# Designing an antibody Fv against a DUF4176 protein

The target was a DUF4176 domain-containing protein from Bacillaceae.

Target sequence: MLLKKNYLPVGSVVGLYNDSRRLLVIGRQMFSETNHVIRDYAAVDYPNGFTDPKEQLVLFNKQDIEVVYHYGYVDQKELQLDELLTEAEAGKKENKEQ

Starting Fv, numbered sequentially along each chain: VH: QVQLQHSGGGLEQPGGSLRISCAASGFTVDNYAMSWVRQAPGKGLQWVSTIGAWTDLTHYADSVRGRFTVSRDTSKNMVYLQMNSLRVEDTALYYCVKLSTRNAFWGQGTLVTVSS VL: DIQMTQSPATLSVSPGETVTLSCRASQSISSKLAWYRHKAGQAPMILVSGKGKRASGAPARFSGSGYGTEFTLTITSLQSEDFAVYYCLQVASYPFTFGQGTKVEVK

The two are predicted to dock like this:
């Protein structure tokens, strides 16, 4: 890899600790309405995708990732978005309420 | 096909430092969370540390926090454990591990002995 | 930290027997547990993980069950390579922790 990013690009396929599923990353910095927190990633089951959009989203954080099976597509737009996500992450940590 | 080759073990004095390493082939270390697990003589397995996939997040057992540092070198496809302020209880066989929910892969281990 | 307690500490059995090993977590780990077999002189081998899924290459005689704080590993028809030490590992939160081990030895 020529360049490391803060977040995996959408389209990455990952596995989580002690979870046999392969997960397709479709979002970053996703708000969890159930837990009232922001998660680093949102994913759907690979390869099926959405079969029930409201029940299929898997939310997780960077530390939950055991393996990256596929690193997604990256172009200049994705690199620019990664910078914005990184800035938002830093701002949210500073502004976080208990 | 997948291999984890250890190096750097040996004998040290209490308070000393040692770096052990693990060279991977057959896969790219950045794509996997890589862990160190040790076994002291006559004891069970103890998880020591993990460096996460595609992130620089590191995690440590309480007994080594502040003394040990896990890292990787992407260009050499290597994982390291820097062990400082060594204690006699750090004496163990240290394994480099590609932890997986379905197919963990363990190196052969390298022995670290800490004695005066 | 989550403490993992295994029982029994030692089990003496004959080849061909069926045994069940137990692992208890000090707090809920949902299903985030793995079982390992460790023979002297060899690297540990993962057997089952998650909700009882066998790891790739693990013999069919191994099965796991449990959720929350109580977990079991069942070994049917013990083979010679099964006389070893067995560990449970929780991967629910850092620091990851192993149980102290169960030694399965020949009677």

All structures and effects on binding described here were computed, and none was measured.

## Round 1

Heavy R102G removed a CDR-H3 arginine that only grazed target S20. The modelled interface deteriorated, and the parent was kept. The variant could not be placed reliably, which so faint a contact does not explain, though glycine may have loosened the loop.

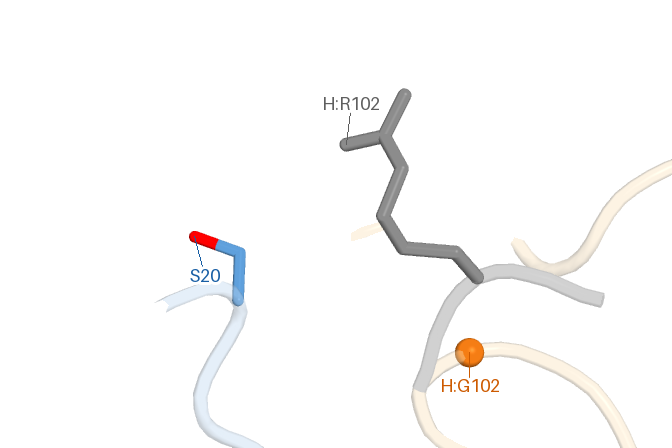
Heavy R102G near target S20, with the old side chain in gray, the new in orange and target residues in blue. Here and below, any dashes link polar atoms that lie close in one sampled model; the discussion ignores those that don't recur across predictions.

## Round 2

Heavy N31D changed a CDR-H1 residue bonded backbone to backbone with target V68, and heavy W54F shrank a CDR-H2 ring lying against target V68 and Y71. Predicted binding was essentially unchanged, so neither was adopted. Heavy D31 kept the backbone bond and added a hydrogen bond to target Y71. Heavy F54 met target L2, K5, Y7, L8 and Y71, suggesting that either aromatic ring suited this patch.

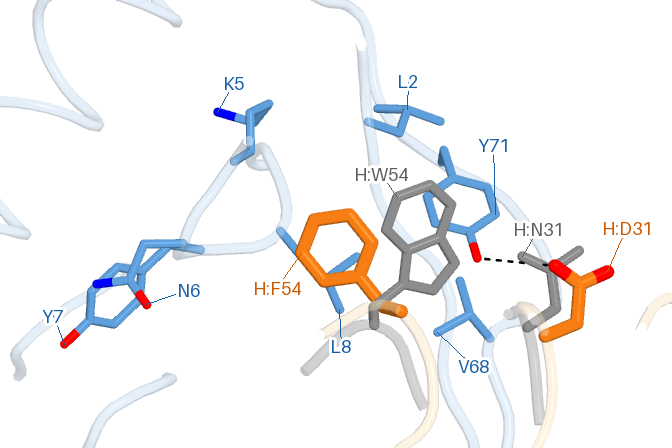
Heavy W54F and N31D with target L2, K5 to L8, V68 and Y71.

## Round 3

Heavy T55R altered a CDR-H2 residue with no stable contact. Heavy L99T in CDR-H3 and light S49T in the framework changed residues that brushed target E66 and N18, respectively. Light G50I replaced a CDR-L2 glycine whose backbone bonded to target N18.

The set was predicted to impair binding and was dropped. No dependable pose emerged. Isoleucine may have crowded the N18 site, but its effect was not isolated.

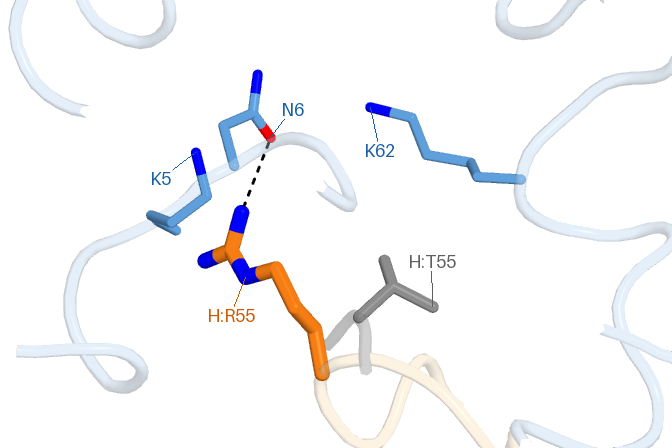
Heavy T55R with target K5, N6 and K62.

## Round 4

Heavy Y32M replaced a CDR-H1 ring resting on target V67, while heavy S100R enlarged a CDR-H3 residue beside target E66. The modelled interface deteriorated, leaving the parent in place. The binding mode became uncertain, so there was no evidence that arginine paired with the nearby glutamate.

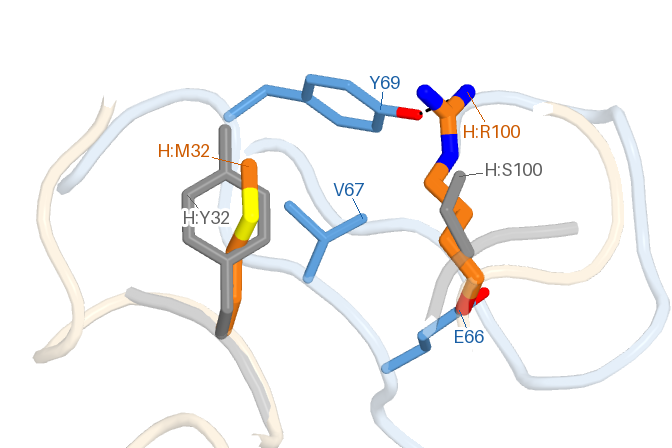
Heavy S100R and Y32M with target E66, V67 and Y69.

## Round 5

Heavy N31T and Y32N changed the residues contacting target V68 and V67. With them came heavy L57Y in CDR-H2, against target K62, and light F96L in CDR-L3, against target Y17. These mutations were predicted to impair binding and were discarded. No trustworthy complex was obtained, possibly because aromatic packing was removed on both chains.

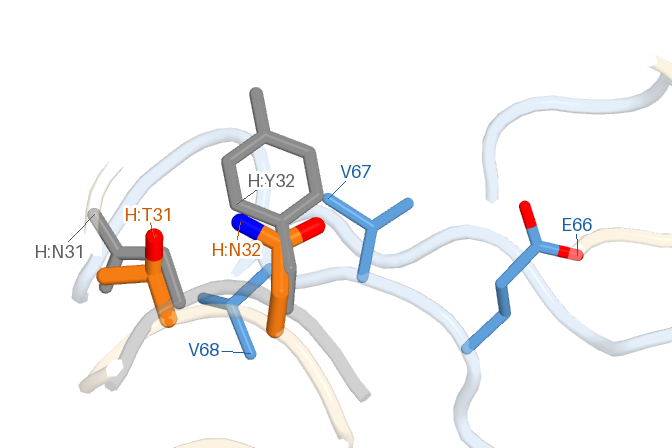
Heavy N31T and Y32N with target E66, V67 and V68.

## Round 6

Heavy A33S added a hydroxyl to a CDR-H1 residue whose backbone paired with that of target E66. This alone made the modelled interface deteriorate, and alanine stayed. The pose was unresolved. Serine can make the same backbone bond, so the cost may have come from a polar group in a tight space.

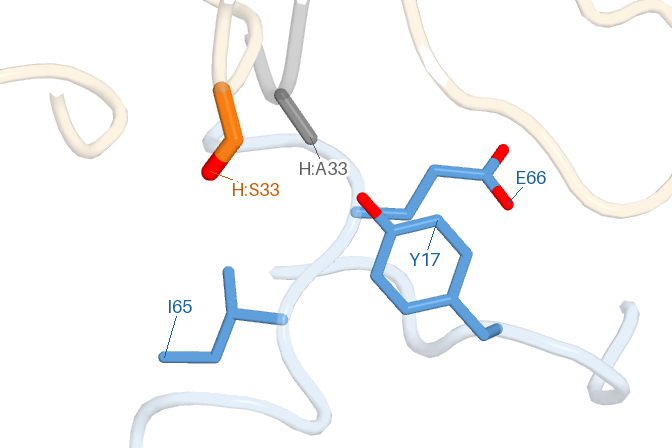
Heavy A33S with target Y17, I65 and E66.

## Round 7

Heavy A33V and S100H enlarged two residues touching target E66. Light S49T lay at the edge of target N18, and light V91T made a CDR-L3 contact with target Y17 more polar. The combination was predicted to impair binding and was set aside. Without a credible pose the cause stayed open, although both replacements for heavy A33 were larger than alanine.

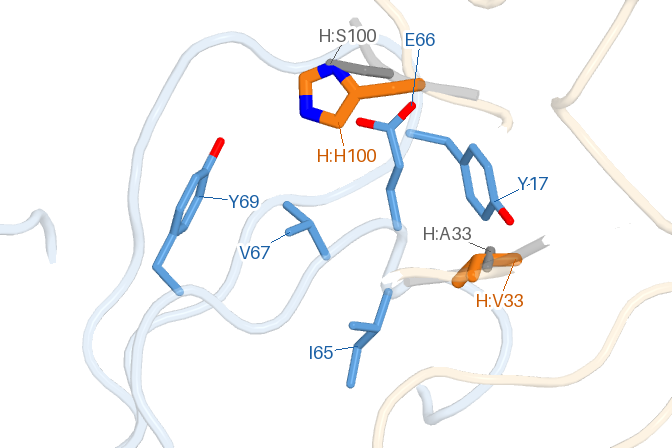
Heavy A33V and S100H with target Y17, I65 to V67 and Y69.

## Round 8

Heavy S100L replaced the serine against target E66, and heavy N103T changed a CDR-H3 residue with no lasting contact. The modelled interface improved greatly, and this variant became the parent.

Heavy L100 bonded to target E66 through its backbone, while heavy T103 still made no stable contact. Heavy L99 now packed against target E66, heavy R102 reached target V67, and light K32 bonded to the backbone of target Y17. These scattered gains suggested that the pair had reseated CDR-H3.

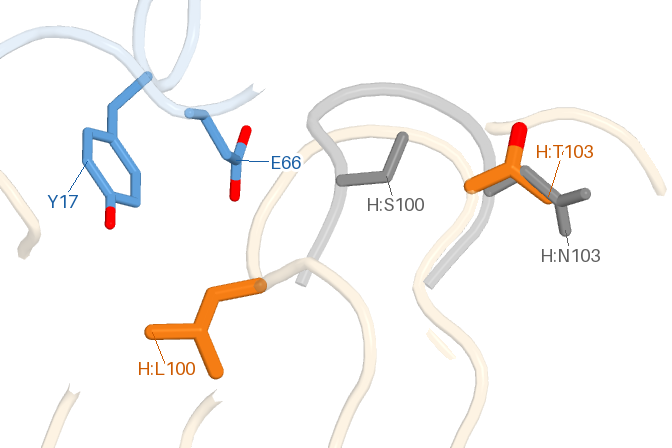
Heavy S100L and N103T with target Y17 and E66.

## Round 9

Heavy R102I replaced an arginine that by now formed a salt bridge with target E66, bonded to target L16, D19 and Y69, and lay against target G15 and V67. Light S31T changed a CDR-L1 residue whose backbone bonded to target N18. In CDR-L2, light G52L had no contact to disturb, and light K53R altered one with target S20.

Together they were predicted to improve binding, and all were carried forward. Heavy I102 packed against target G15 and E66, with a backbone bond to the latter, and heavy A53 gained packing on target I65 and E66. Light R53 hydrogen-bonded to target S20, light T31 kept its bond, and light L52 remained uninvolved. Close packing may have outweighed the lost arginine bonds, the loss of bonds from light K32 and L33, and the approach of light K51 to the like-charged target R21.

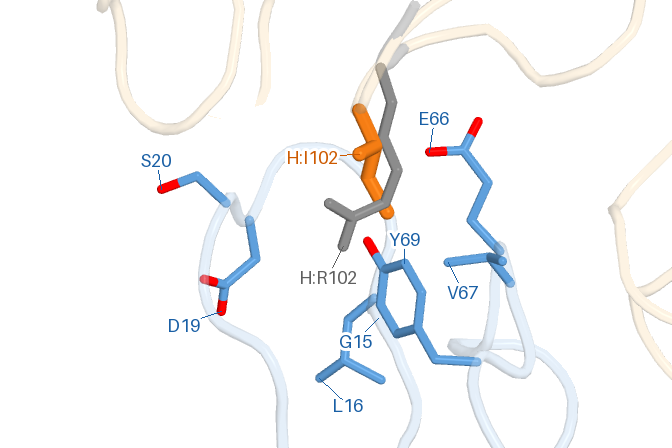
Heavy R102I with target G15, L16, D19, S20, E66, V67 and Y69.

## Round 10

Heavy L100D placed an acid where the backbone bonded to target E66, and heavy T101S trimmed a residue bridging target N18 and E66. Light T31N and F96Y altered contacts with target N18 and Y17. The modelled interface deteriorated sharply, so the parent stood. No convincing pose remained. Repulsion between heavy D100 and target E66 was one plausible contributor.

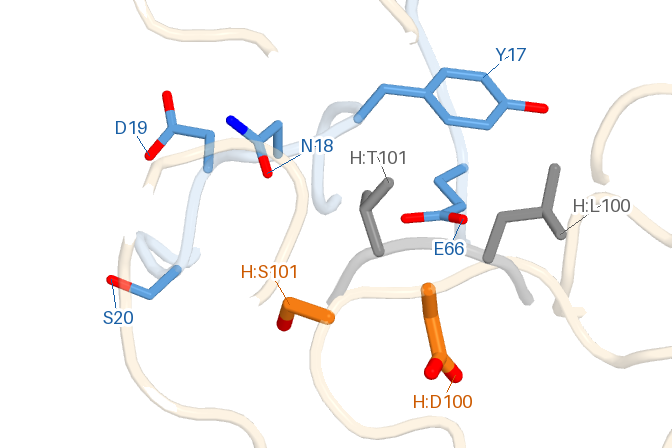
Heavy T101S and L100D with target Y17 to S20 and E66.

## Round 11

Heavy L99G removed a side chain packed against target E66. The mutation was predicted to improve binding and gave the next parent. Glycine itself only skimmed target Y17 and E66, and heavy A53 lost its E66 contact. However, heavy I102 gained packing on target N18 and D19, and heavy T103 bonded to target E66. The added room or flexibility probably let CDR-H3 settle closer.

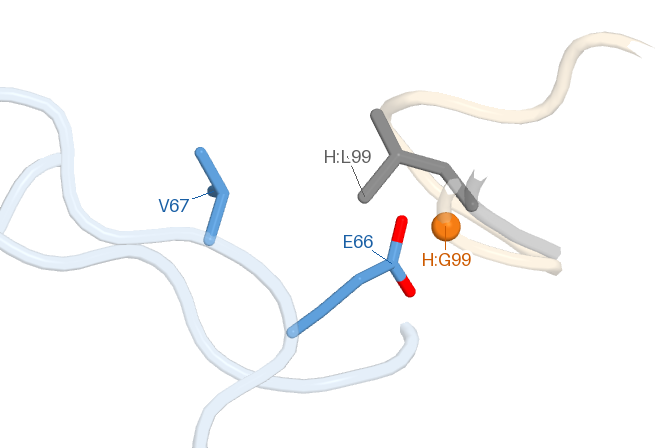
Heavy L99G with target E66 and V67.

## Round 12

Heavy L57P replaced the leucine against target K62, and light F96L removed a ring from target Y17. Light T31N and L33T changed residues whose backbones bonded to target N18 in this parent. Binding was predicted to be severely impaired, and none was retained. The complex could not be modelled with confidence. Proline may have distorted CDR-H2, though light T31N and F96L had each appeared in another unfavorable set.

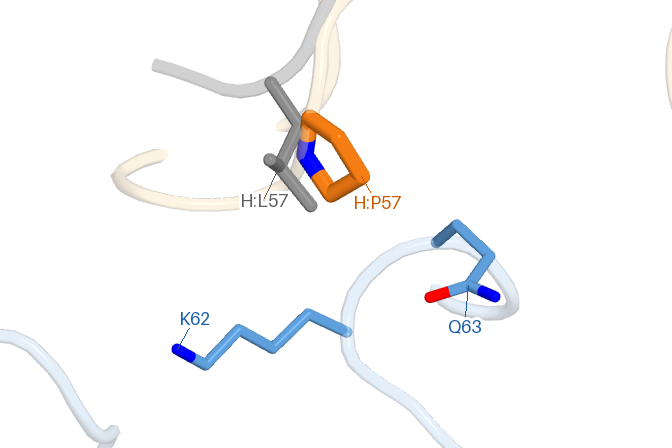
Heavy L57P with target K62 and Q63.

## Round 13

Heavy W54F shrank the ring covering target K5 to L8, V68 and Y71. Heavy I102L reshaped the contact with target G15, N18, D19 and E66, and heavy T103G removed a side chain touching target E66 and V67. Light T31S changed a backbone partner of target N18.

The modelled interface held level, and the parent remained. Heavy F54 kept most of its patch, and light S31 kept its bond. Heavy G103 lost contact, but heavy L102 packed against target G15, E66 and V67, and heavy N31 bonded to target Y71, perhaps compensating.

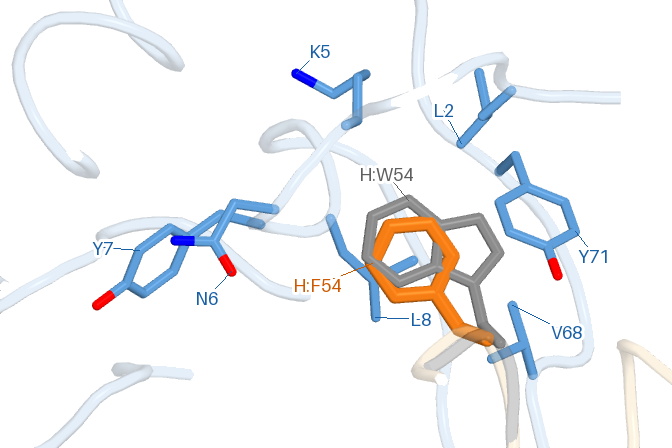
Heavy W54F with target L2, K5 to L8, V68 and Y71.

## Round 14

Heavy N31L put a hydrophobic side chain on the residue paired with the backbone of target V68. Predicted binding hardly moved, and the mutation was not taken up. Leucine preserved the bond and added packing on target L2 and V68, suggesting that this position contributed mainly through its backbone.

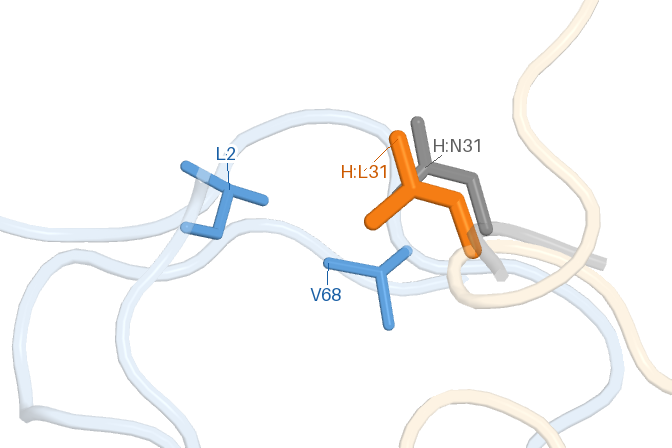
Heavy N31L with target L2 and V68.

## Round 15

Heavy I102R restored arginine at the contact with target G15, N18, D19 and E66. Light K32Y replaced a CDR-L1 lysine that was again bonded to the backbone of target Y17. The modelled interface deteriorated, and both were dropped.

Heavy R102 bonded to target D19, S20 and Y69 and kept the backbone bond to E66, but no longer packed on N18 or E66. Light Y32 made only glancing contact. The extra polar bonds may not have repaid the cost of burying a charge.

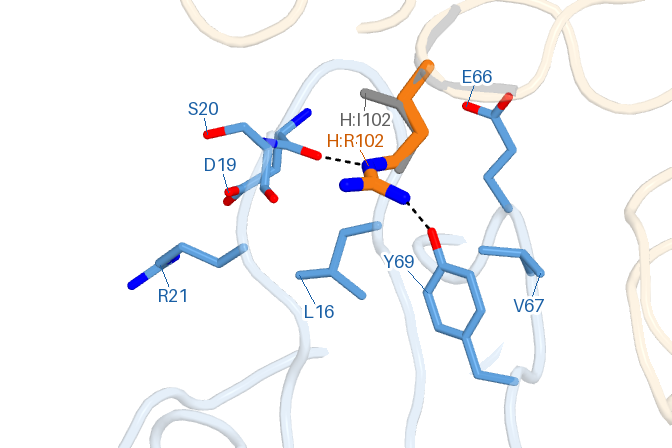
Heavy I102R with target L16, D19 to R21, E66, V67 and Y69.

## Round 16

Light K32Y again replaced the lysine bonded to target Y17, now alongside heavy W54F at the patch around target L8 and Y71. The pair left predicted binding about the same, and the parent was kept. Heavy F54 held target L8, V68 and Y71, while light Y32 lost the bond. Heavy D56 gained a salt bridge to target K4, as it also had in round 15. The comparison pointed toward heavy I102R as that round's likelier liability.

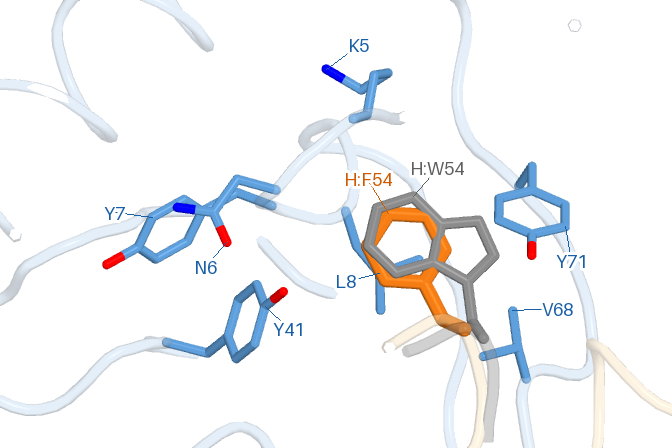
Heavy W54F with target K5 to L8, Y41, V68 and Y71.

## Round 17

Heavy T101I removed the hydroxyl from a residue hydrogen-bonded to target N18 and E66. Light K51N neutralized a CDR-L2 residue that sat near target R21 and paired with the backbone of target N18.

The mutations were predicted to impair binding and were not kept. Heavy I101 packed against target Y17 but retained only its backbone bond to E66. Light N51 lost the N18 bond, and heavy I102 left target D19. The missing hydrogen bonds probably outweighed any relief of charge repulsion.

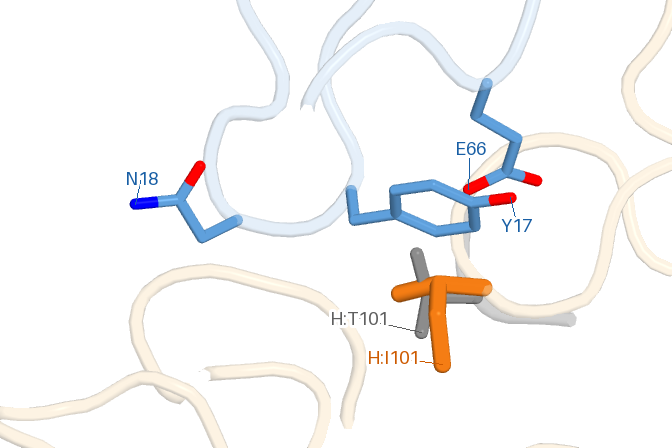
Heavy T101I with target Y17, N18 and E66.

## Round 18

Heavy G99L, I102R and T103N restored starting residues in CDR-H3, where heavy G99 skimmed target Y17 and E66, I102 covered target G15, N18, D19 and E66, and T103 held target E66 and V67. Light T31S reverted a backbone partner of target N18.

The modelled interface deteriorated substantially, and the parent stayed. None of the restored heavy residues made stable contact. Light S31 kept its bond and heavy L100 touched target Y17, but heavy T101 and light L33 lost target N18. The loop's fit appeared to depend on its residues acting together.

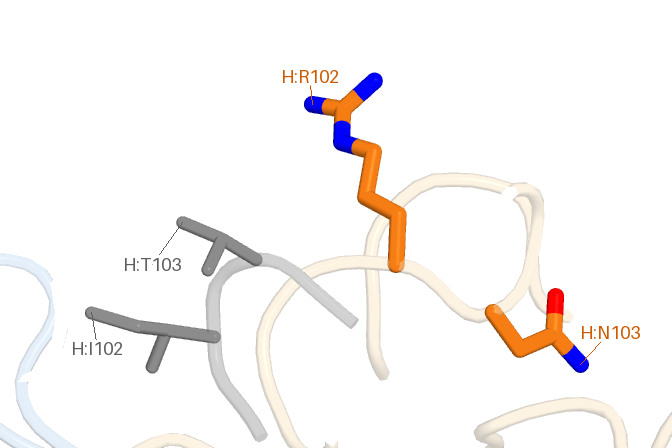
Close-up of heavy I102R and T103N.

## What the predictions favor

The best design came from round 11, with a confidently modelled interface and predicted binding far better than at the start. It carried heavy L99G, S100L, R102I and N103T, and light S31T, G52L and K53R.

Final Fv: VH: QVQLQHSGGGLEQPGGSLRISCAASGFTVDNYAMSWVRQAPGKGLQWVSTIGAWTDLTHYADSVRGRFTVSRDTSKNMVYLQMNSLRVEDTALYYCVKGLTITAFWGQGTLVTVSS VL: DIQMTQSPATLSVSPGETVTLSCRASQSISTKLAWYRHKAGQAPMILVSGKLRRASGAPARFSGSGYGTEFTLTITSLQSEDFAVYYCLQVASYPFTFGQGTKVEVK

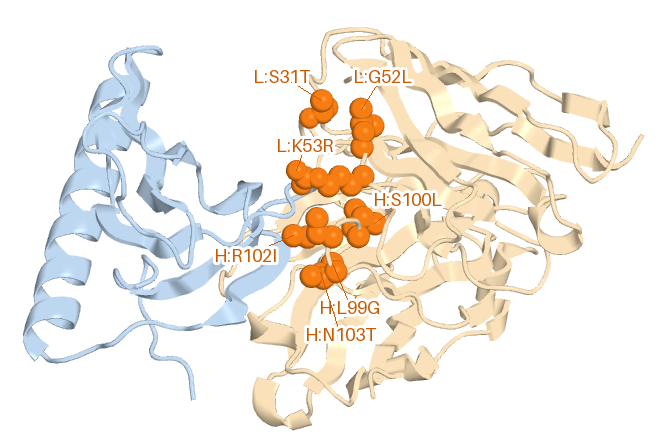
The final complex, with the target in pale blue, the binder in pale orange and side chains that differ from the start as orange spheres.

The predictions favored a CDR-H3 bridging target E66 and N18, with glycine at heavy 99, leucine at 100, the threonine hydroxyl at 101 and a branched hydrophobic residue at 102. Heavy T103 also bonded to target E66, though glycine was tolerated in one combination. Heavy 31 and 33 paired with the target backbone at V68 and E66, the former accepting varied side chains and the latter preferring alanine. Heavy 54 suited an aromatic ring against target L8 and Y71.

On the light chain, the backbones of residues 31, 33, 50 and 51 held target N18, V91 and F96 packed against target Y17, and R53 bonded to target S20.

The clearest changes to avoid were serine at heavy 33 and a return to leucine at heavy 99. Evidence from combined mutations also argued against charge at heavy 100, arginine at heavy 102 in the remodelled loop, loss of the heavy 101 hydroxyl, and replacement of heavy Y32, heavy L57 or light F96.